Designing a minibinder against a putative pre-16S rRNA nuclease

The starting design is a helical minibinder of 80 residues that rests its first two helices against a putative pre-16S rRNA nuclease from Bacillota. Every structure and outcome described here is a computational prediction, and none has been checked by experiment.

Target sequence: MFKPVLGLDLGLNTLGIAVSRSGHLVTGLANLHFPRGQFASAYTAVVKLAEKEMVGTIVLGRPCYPSGDPTEMTFVAEEFAKVLRTQLDRAGLNRVEIQLQDEQGSTLEAAANLHELGLNAKKQKPMIDRAAAEVILTRWLGDHGYDIWR

Starting binder sequence: QEDFRLTAAIEARILRLLRKMKRQAKNMSASELADAIVDFAFFAKANYPDLTSSFKSEVKSALKKLRRYARERAERERNQ

In silico complex, binder last:
């Protein structure tokens, strides 16, 4: 039985969230905003969603250079995952897995996907974070053998 | 100008996904199909602000037919 999967795109001020309930489709849910580096509301929102959606896996984007070398955001994402693990455990969601997904160029791919929909760069900005979460989750599903519908 | 292009592109994408789900329905269990229908309905609803009223009605009608088909499939599987 398929368990829903959340995809997360973490920035210093934002969290993009996407979900798949079937493994065939990915839907952007939200873009949360918060003061730089203040992730308390992000942890709370993710834990609530994981419970509400009966999530089996949370996929967090792991940004890095094309070489695979870490950026500042790599370490921020890794620390976010550690704290999120603690928050999930405290909420009784020990069974929920957290996996990091390398996201080389996910923002660029998100922008290209929005361009296919006919949006120019100025109209793309408010949608980019949600779209990046969709890219992250789509890549993870593809890597795990799911038939993503196009 | 670009807003109507966005609507058309999103509507075309939703139709393509709907057609794909219909083609795959025979290869899915009743449970898998039910999950896919829920997921597709969720995807379509997330895009409703960008859709025309007539297209939303078309999608809702198609979903009714798919849900009925999935229920009939589930009944047949229980009777095996």

The binder's Leu17, Lys20, Met21, Gln24, Met28 and Ala36 gather around the target's Trp149. On the second helix, Asp39 hydrogen bonds to the target's Arg21–Ser22 loop, while Phe40, Phe42 and Phe43 cover the area around target Leu25 and Thr27. The beginning of the first helix lies along target residues 117 to 123. Each step alters the working design, meaning the best so far, and is compared with it.

The first step changes Leu6 to Thr and Phe40 to Leu, and the pair is predicted to be harmless. Leu6 rests on the target's Leu119, whereas the shorter threonine only grazes Leu117 and Leu119. Leu40 meets target Leu25 as the phenylalanine does, suggesting that this contact needs no aromatic ring. The starting sequence remains the working design.

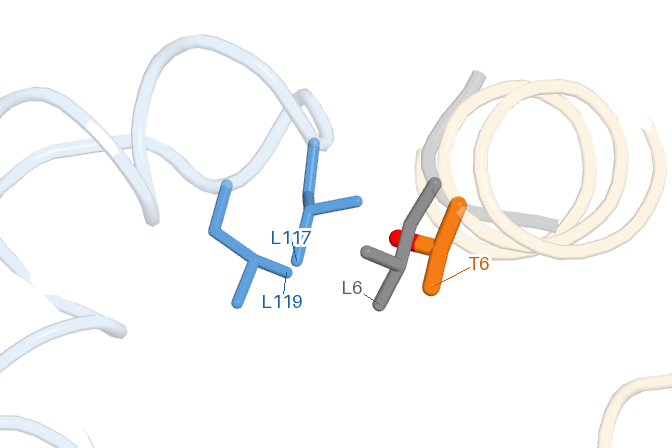
Leu6 to Thr near target Leu117 and Leu119, with the old side chain in gray, the new one in orange and target residues in blue. Only one of the repeated predictions is pictured each time, with dashes for its possible hydrogen bonds; the text follows the consensus of the predictions, so the two can differ.

Changing Leu17 to Gln and Lys20 to Phe ranks far worse, and the variant has no reliable placement on the target. Leu17 normally lies against the target's Leu25, Trp149 and Arg150, with Lys20 also on Trp149. A polar amide may suit that largely greasy patch poorly, although the two changes cannot be separated here. Both are dropped.

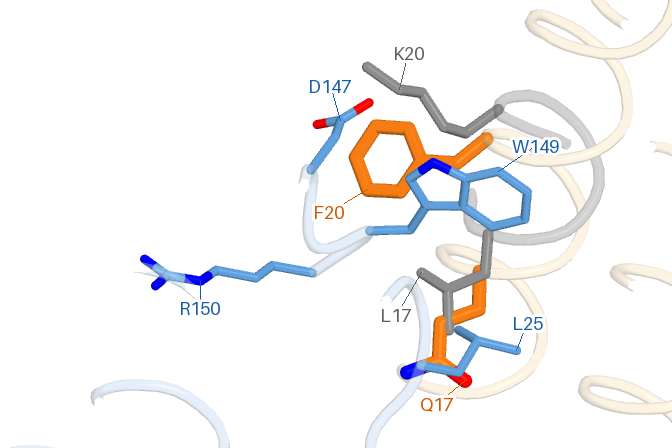
Leu17 to Gln and Lys20 to Phe, with target Leu25, Asp147, Trp149 and Arg150.

Asp39 to Ser is predicted to destabilize the complex greatly, leaving its arrangement uncertain. The aspartate hydrogen bonds to the backbone of the target's Arg21 and Ser22 and to the Ser22 side chain. A carboxylate can accept several such bonds at once, and the shorter, uncharged serine probably cannot stand in for it. Asp39 stays.

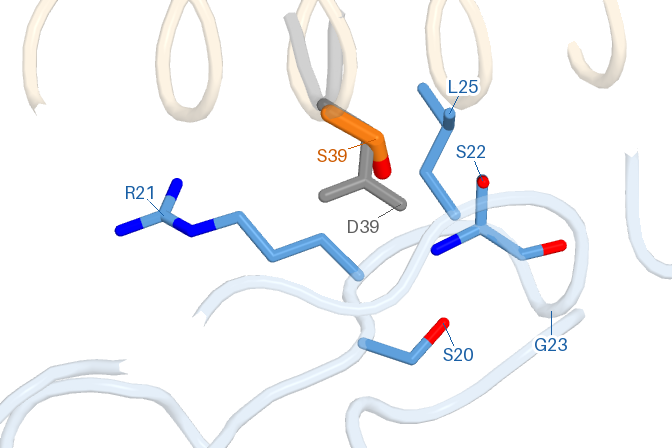
Asp39 to Ser, laid onto the earlier design's pose, with target Ser20, Arg21, Ser22, Gly23 and Leu25.

With Leu17 changed to Tyr, the ranking hardly moves. The ring keeps the leucine's contacts with target Leu25 and Trp149 but not Arg150. Elsewhere, the binder's Met28 and Glu32 reach target His24, while Gln24 and Ala36 leave Trp149. The site seems to accept a larger side chain with a nonpolar face, but Leu17 is retained.

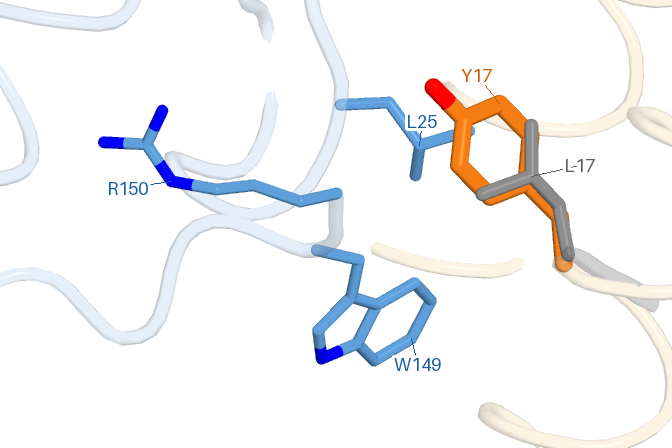
Leu17 to Tyr, with target Leu25, Trp149 and Arg150.

Met21 to Leu together with Ala74 to Glu makes no real difference to the prediction. Leucine takes over the methionine's place against the target's Trp149, though binder Ala36 loses touch with that ring. Position 74, on the third helix, has no lasting contact with the target in either form. The working design is unchanged.

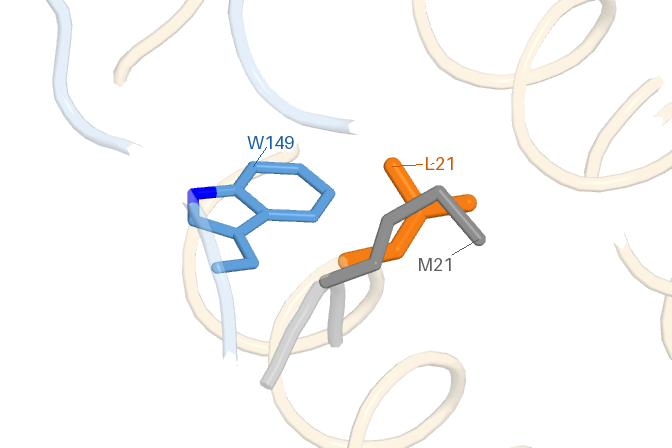
Met21 to Leu, with target Trp149.

Pairing Met21 to Leu with Ala36 to Val ranks better. Both positions touch the target's Trp149 before and after, and valine's extra methyl groups may fill the space beside the indole ring more fully. Binder Leu17 gives up target Arg150, and Asp39 loses its bond to the backbone of target Arg21. Since Leu21 brought no gain in the previous step, the valine or the combination is the likelier cause. Both changes enter the working design.

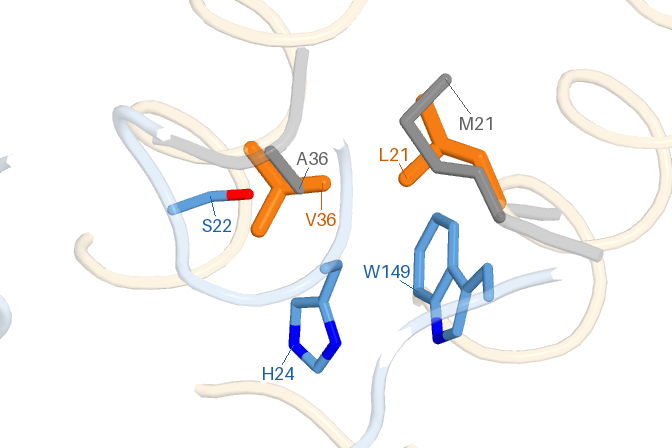
Ala36 to Val and Met21 to Leu, with target Ser22, His24 and Trp149.

Lys20 to Asn is predicted to be harmful. Either residue touches the target's Trp149, and binder Asp39 even regains its backbone bond to target Arg21, so the contacts do not readily explain the loss. Lysine's long chain may cover the ring better in this design, and it is kept.

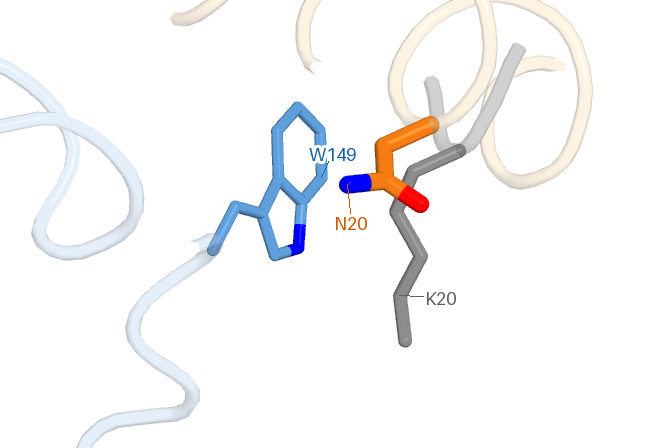
Lys20 to Asn, with target Trp149.

The next step, Phe43 to Ile, is predicted to stabilize the complex. The phenylalanine sits on the target's Thr27, while isoleucine reaches both Thr27 and Leu25. Binder Arg16 gains a hydrogen bond to the backbone of target Arg150, and Asp35 and Val36 settle against target Ser22. In exchange, binder Asp39, Phe40 and Phe42 lose packing with target Ser22, Leu25 and Val19, respectively. The compact, branched side chain may let the helix seat differently. Ile43 is carried forward.

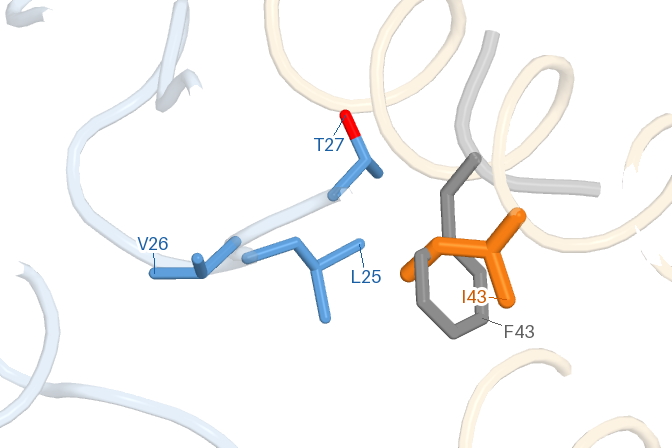
Phe43 to Ile, with target Leu25, Val26 and Thr27.

Val36 to Tyr with Val38 to Thr ranks much worse, and no dependable complex is predicted. Val36 nestles among the target's Ser22, Leu25 and Trp149, where a tyrosine may be too large. Val38 leans on target Arg21, and threonine would make that contact more polar. Either could be responsible, and both valines remain.

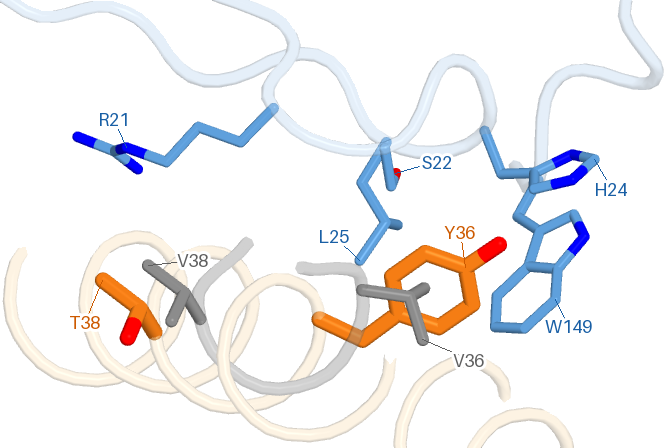
Val36 to Tyr and Val38 to Thr, with target Arg21, Ser22, His24, Leu25 and Trp149.

Changing the binder's Leu21 to Trp and Ser31 to Leu is predicted to be very harmful, with no convincing position found for the binder. Leu21 lies on the target's Trp149, whereas Ser31 only brushes target Met1. Crowding by the new indole is a plausible cause, but it is not tested alone. The pair is discarded.

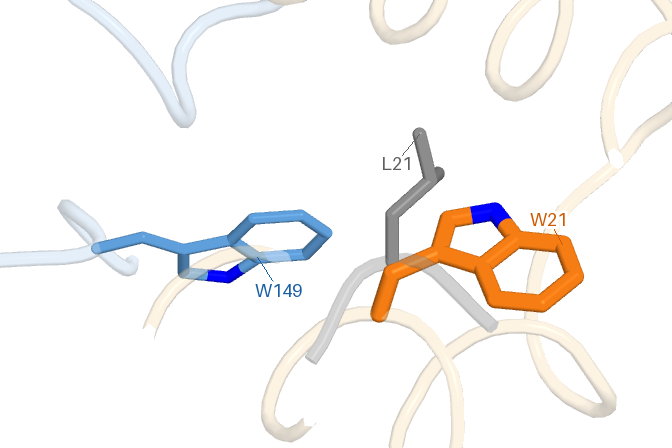
Leu21 to Trp, with target Trp149.

When the binder's Leu21 becomes Arg and Asp35 becomes Tyr, the design ranks far worse and cannot be placed with confidence. This puts a long, charged side chain where leucine meets the target's Trp149, and a bulky ring where Asp35 meets target Ser22. Either might disturb a close fit, and neither is adopted.

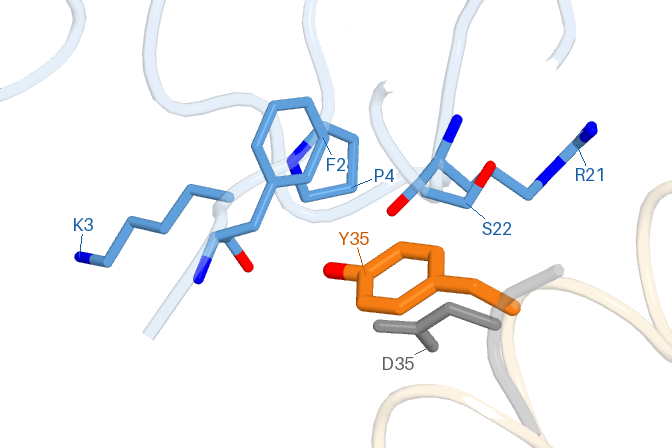
Asp35 to Tyr, laid onto the earlier design's pose, with target Phe2, Lys3, Pro4, Arg21 and Ser22.

Leu6 to Thr combined with Phe42 to Ser is predicted to be helpful. Leu6 lies against the target's Leu117 and Leu119, while Thr6 keeps Leu119 and hydrogen bonds to the backbone of Gly118. Ser42 keeps the phenylalanine's contact with target Thr27 and replaces its packing on Arg21 with a hydrogen bond. Both sites thus trade nonpolar bulk for a hydroxyl with a partner. Thr6 formed no such bond and gave no gain in the first step, so its value may depend on its surroundings, or the benefit may come from Ser42. Both join the working design.

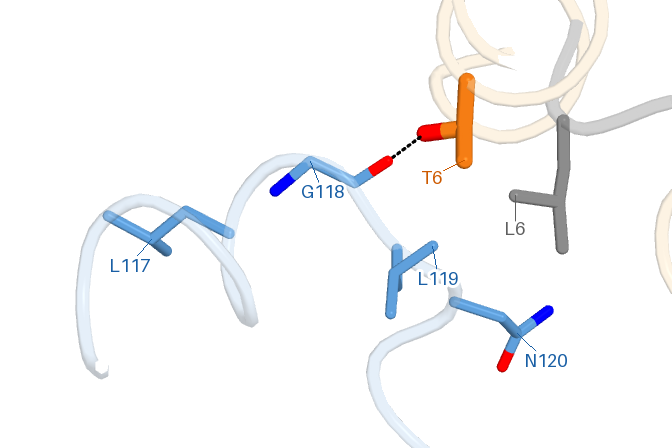
Leu6 to Thr, with target Leu117, Gly118, Leu119 and Asn120.

Arg13 to Leu plus Ile43 to Leu ranks worse. Position 13 loses a faint contact with the target's Arg150. Ile43 is seated on target Leu25, but Leu43 only skims Val26 and Thr27, and binder Phe40 picks up the Leu25 contact. Isoleucine's branching may matter here, though the loss of the arginine could also contribute. Arg13 and Ile43 stay.

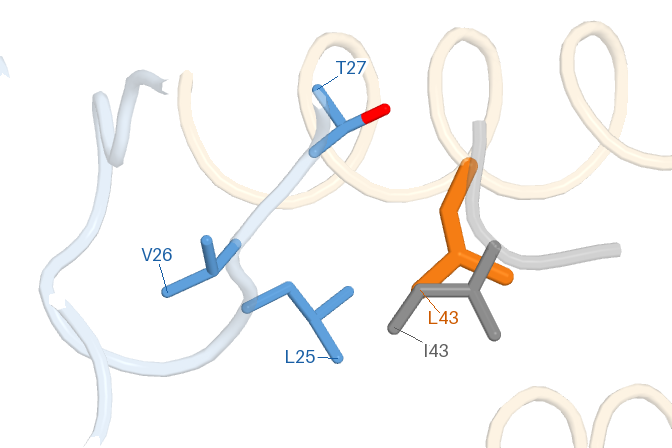
Ile43 to Leu, with target Leu25, Val26 and Thr27.

Ala46 to Val leaves the ranking essentially level. The alanine has no consistent target contact, and valine just reaches the target's Thr27 and Gly28. So light a touch at the edge of the interface apparently adds little, and Ala46 is kept.

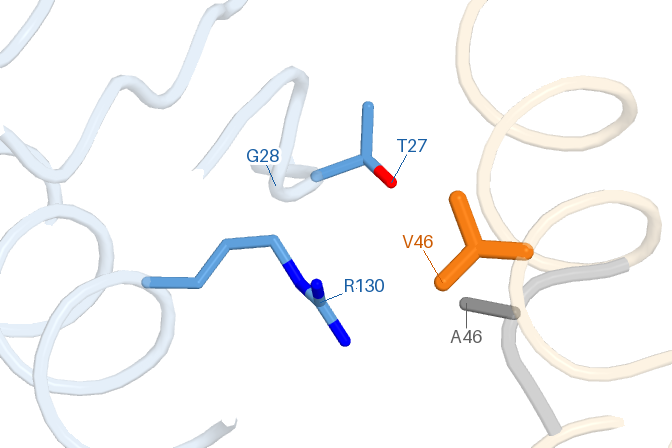
Ala46 to Val, with target Thr27, Gly28 and Arg130.

Lys20 to Asn alongside Asp35 to Ala is predicted to be harmless. Asn20 still touches the target's Trp149, and Ala35 rests on target Arg21 as well as the Ser22 that the aspartate meets. Asn20 alone ranked worse earlier, so either the alanine offsets it or the intervening changes make it easier to tolerate. Neither change is carried forward.

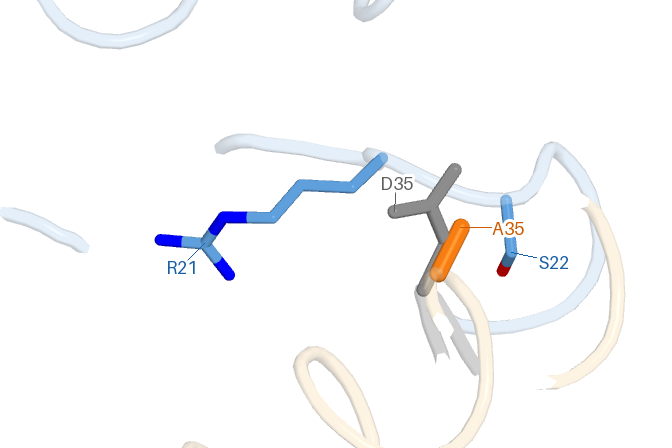
Asp35 to Ala, with target Arg21 and Ser22.

A step changing Lys20 to Phe and Glu32 to Thr is predicted to destabilize the complex. Phe20 touches the target's Trp149 as the lysine does. Glu32 hydrogen bonds to target His24, but the shorter threonine scarcely reaches it, and binder Val36 loses target Leu25. The missing bond is a plausible cause, yet Phe20 has now appeared in two poorer variants and may share the blame. The working design stands.

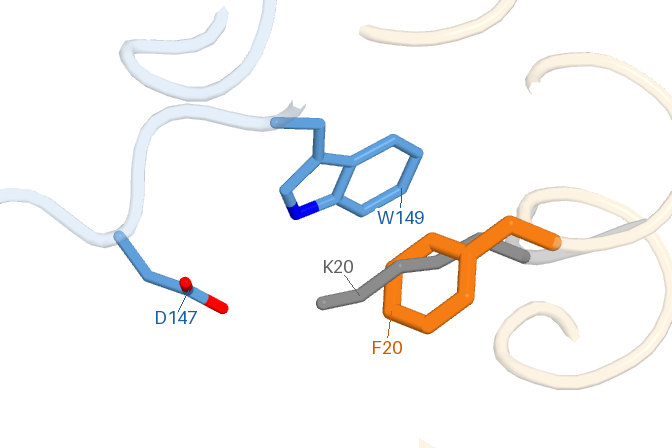
Lys20 to Phe, with target Asp147 and Trp149.

The binder's Gln24 to Glu change ranks about the same. The two side chains are alike in shape and both lie against the target's Trp149, so the contact seems indifferent to the added charge. Gln24 is retained.

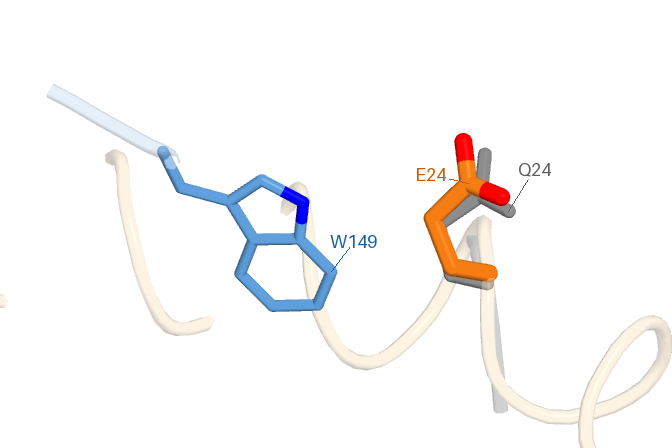
Gln24 to Glu, with target Trp149.

The best design overall carries Leu6 to Thr, Met21 to Leu, Ala36 to Val, Phe42 to Ser and Phe43 to Ile. It ranks far better than the start, and its interface is predicted with confidence.

Final binder sequence: QEDFRTTAAIEARILRLLRKLKRQAKNMSASELADVIVDFASIAKANYPDLTSSFKSEVKSALKKLRRYARERAERERNQ

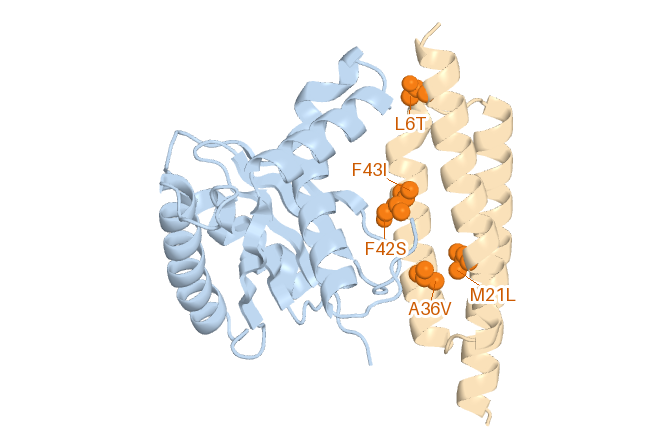
The final complex, with the target in pale blue, the binder in pale orange and the side chains that differ from the start as orange spheres.

The predictions favor a binder that encloses the target's Trp149 and Leu25 with moderately sized nonpolar side chains: Leu17, Leu21, Val36 and Ile43, bordered by Lys20, Gln24 and Met28. Tyrosine is tolerated at binder position 17 and glutamate at 24, while isoleucine is preferred to phenylalanine at 43. The clearest polar need is Asp39, which bonds to the target's Arg21–Ser22 loop and forms a salt bridge with Arg21 in the final model. Around it, the favored design has hydrogen bonds from Ser42 to target Arg21, Glu32 to target His24, and Thr6 and Arg16 to the backbone of target Gly118 and Arg150, respectively.

The predictions argue most directly against replacing Asp39 with a short, neutral residue. With less certainty, since these changes came in pairs, they also disfavor very large side chains at binder positions 21, 35 and 36, glutamine at 17, phenylalanine at 20, threonine at 32 and leucine at 43.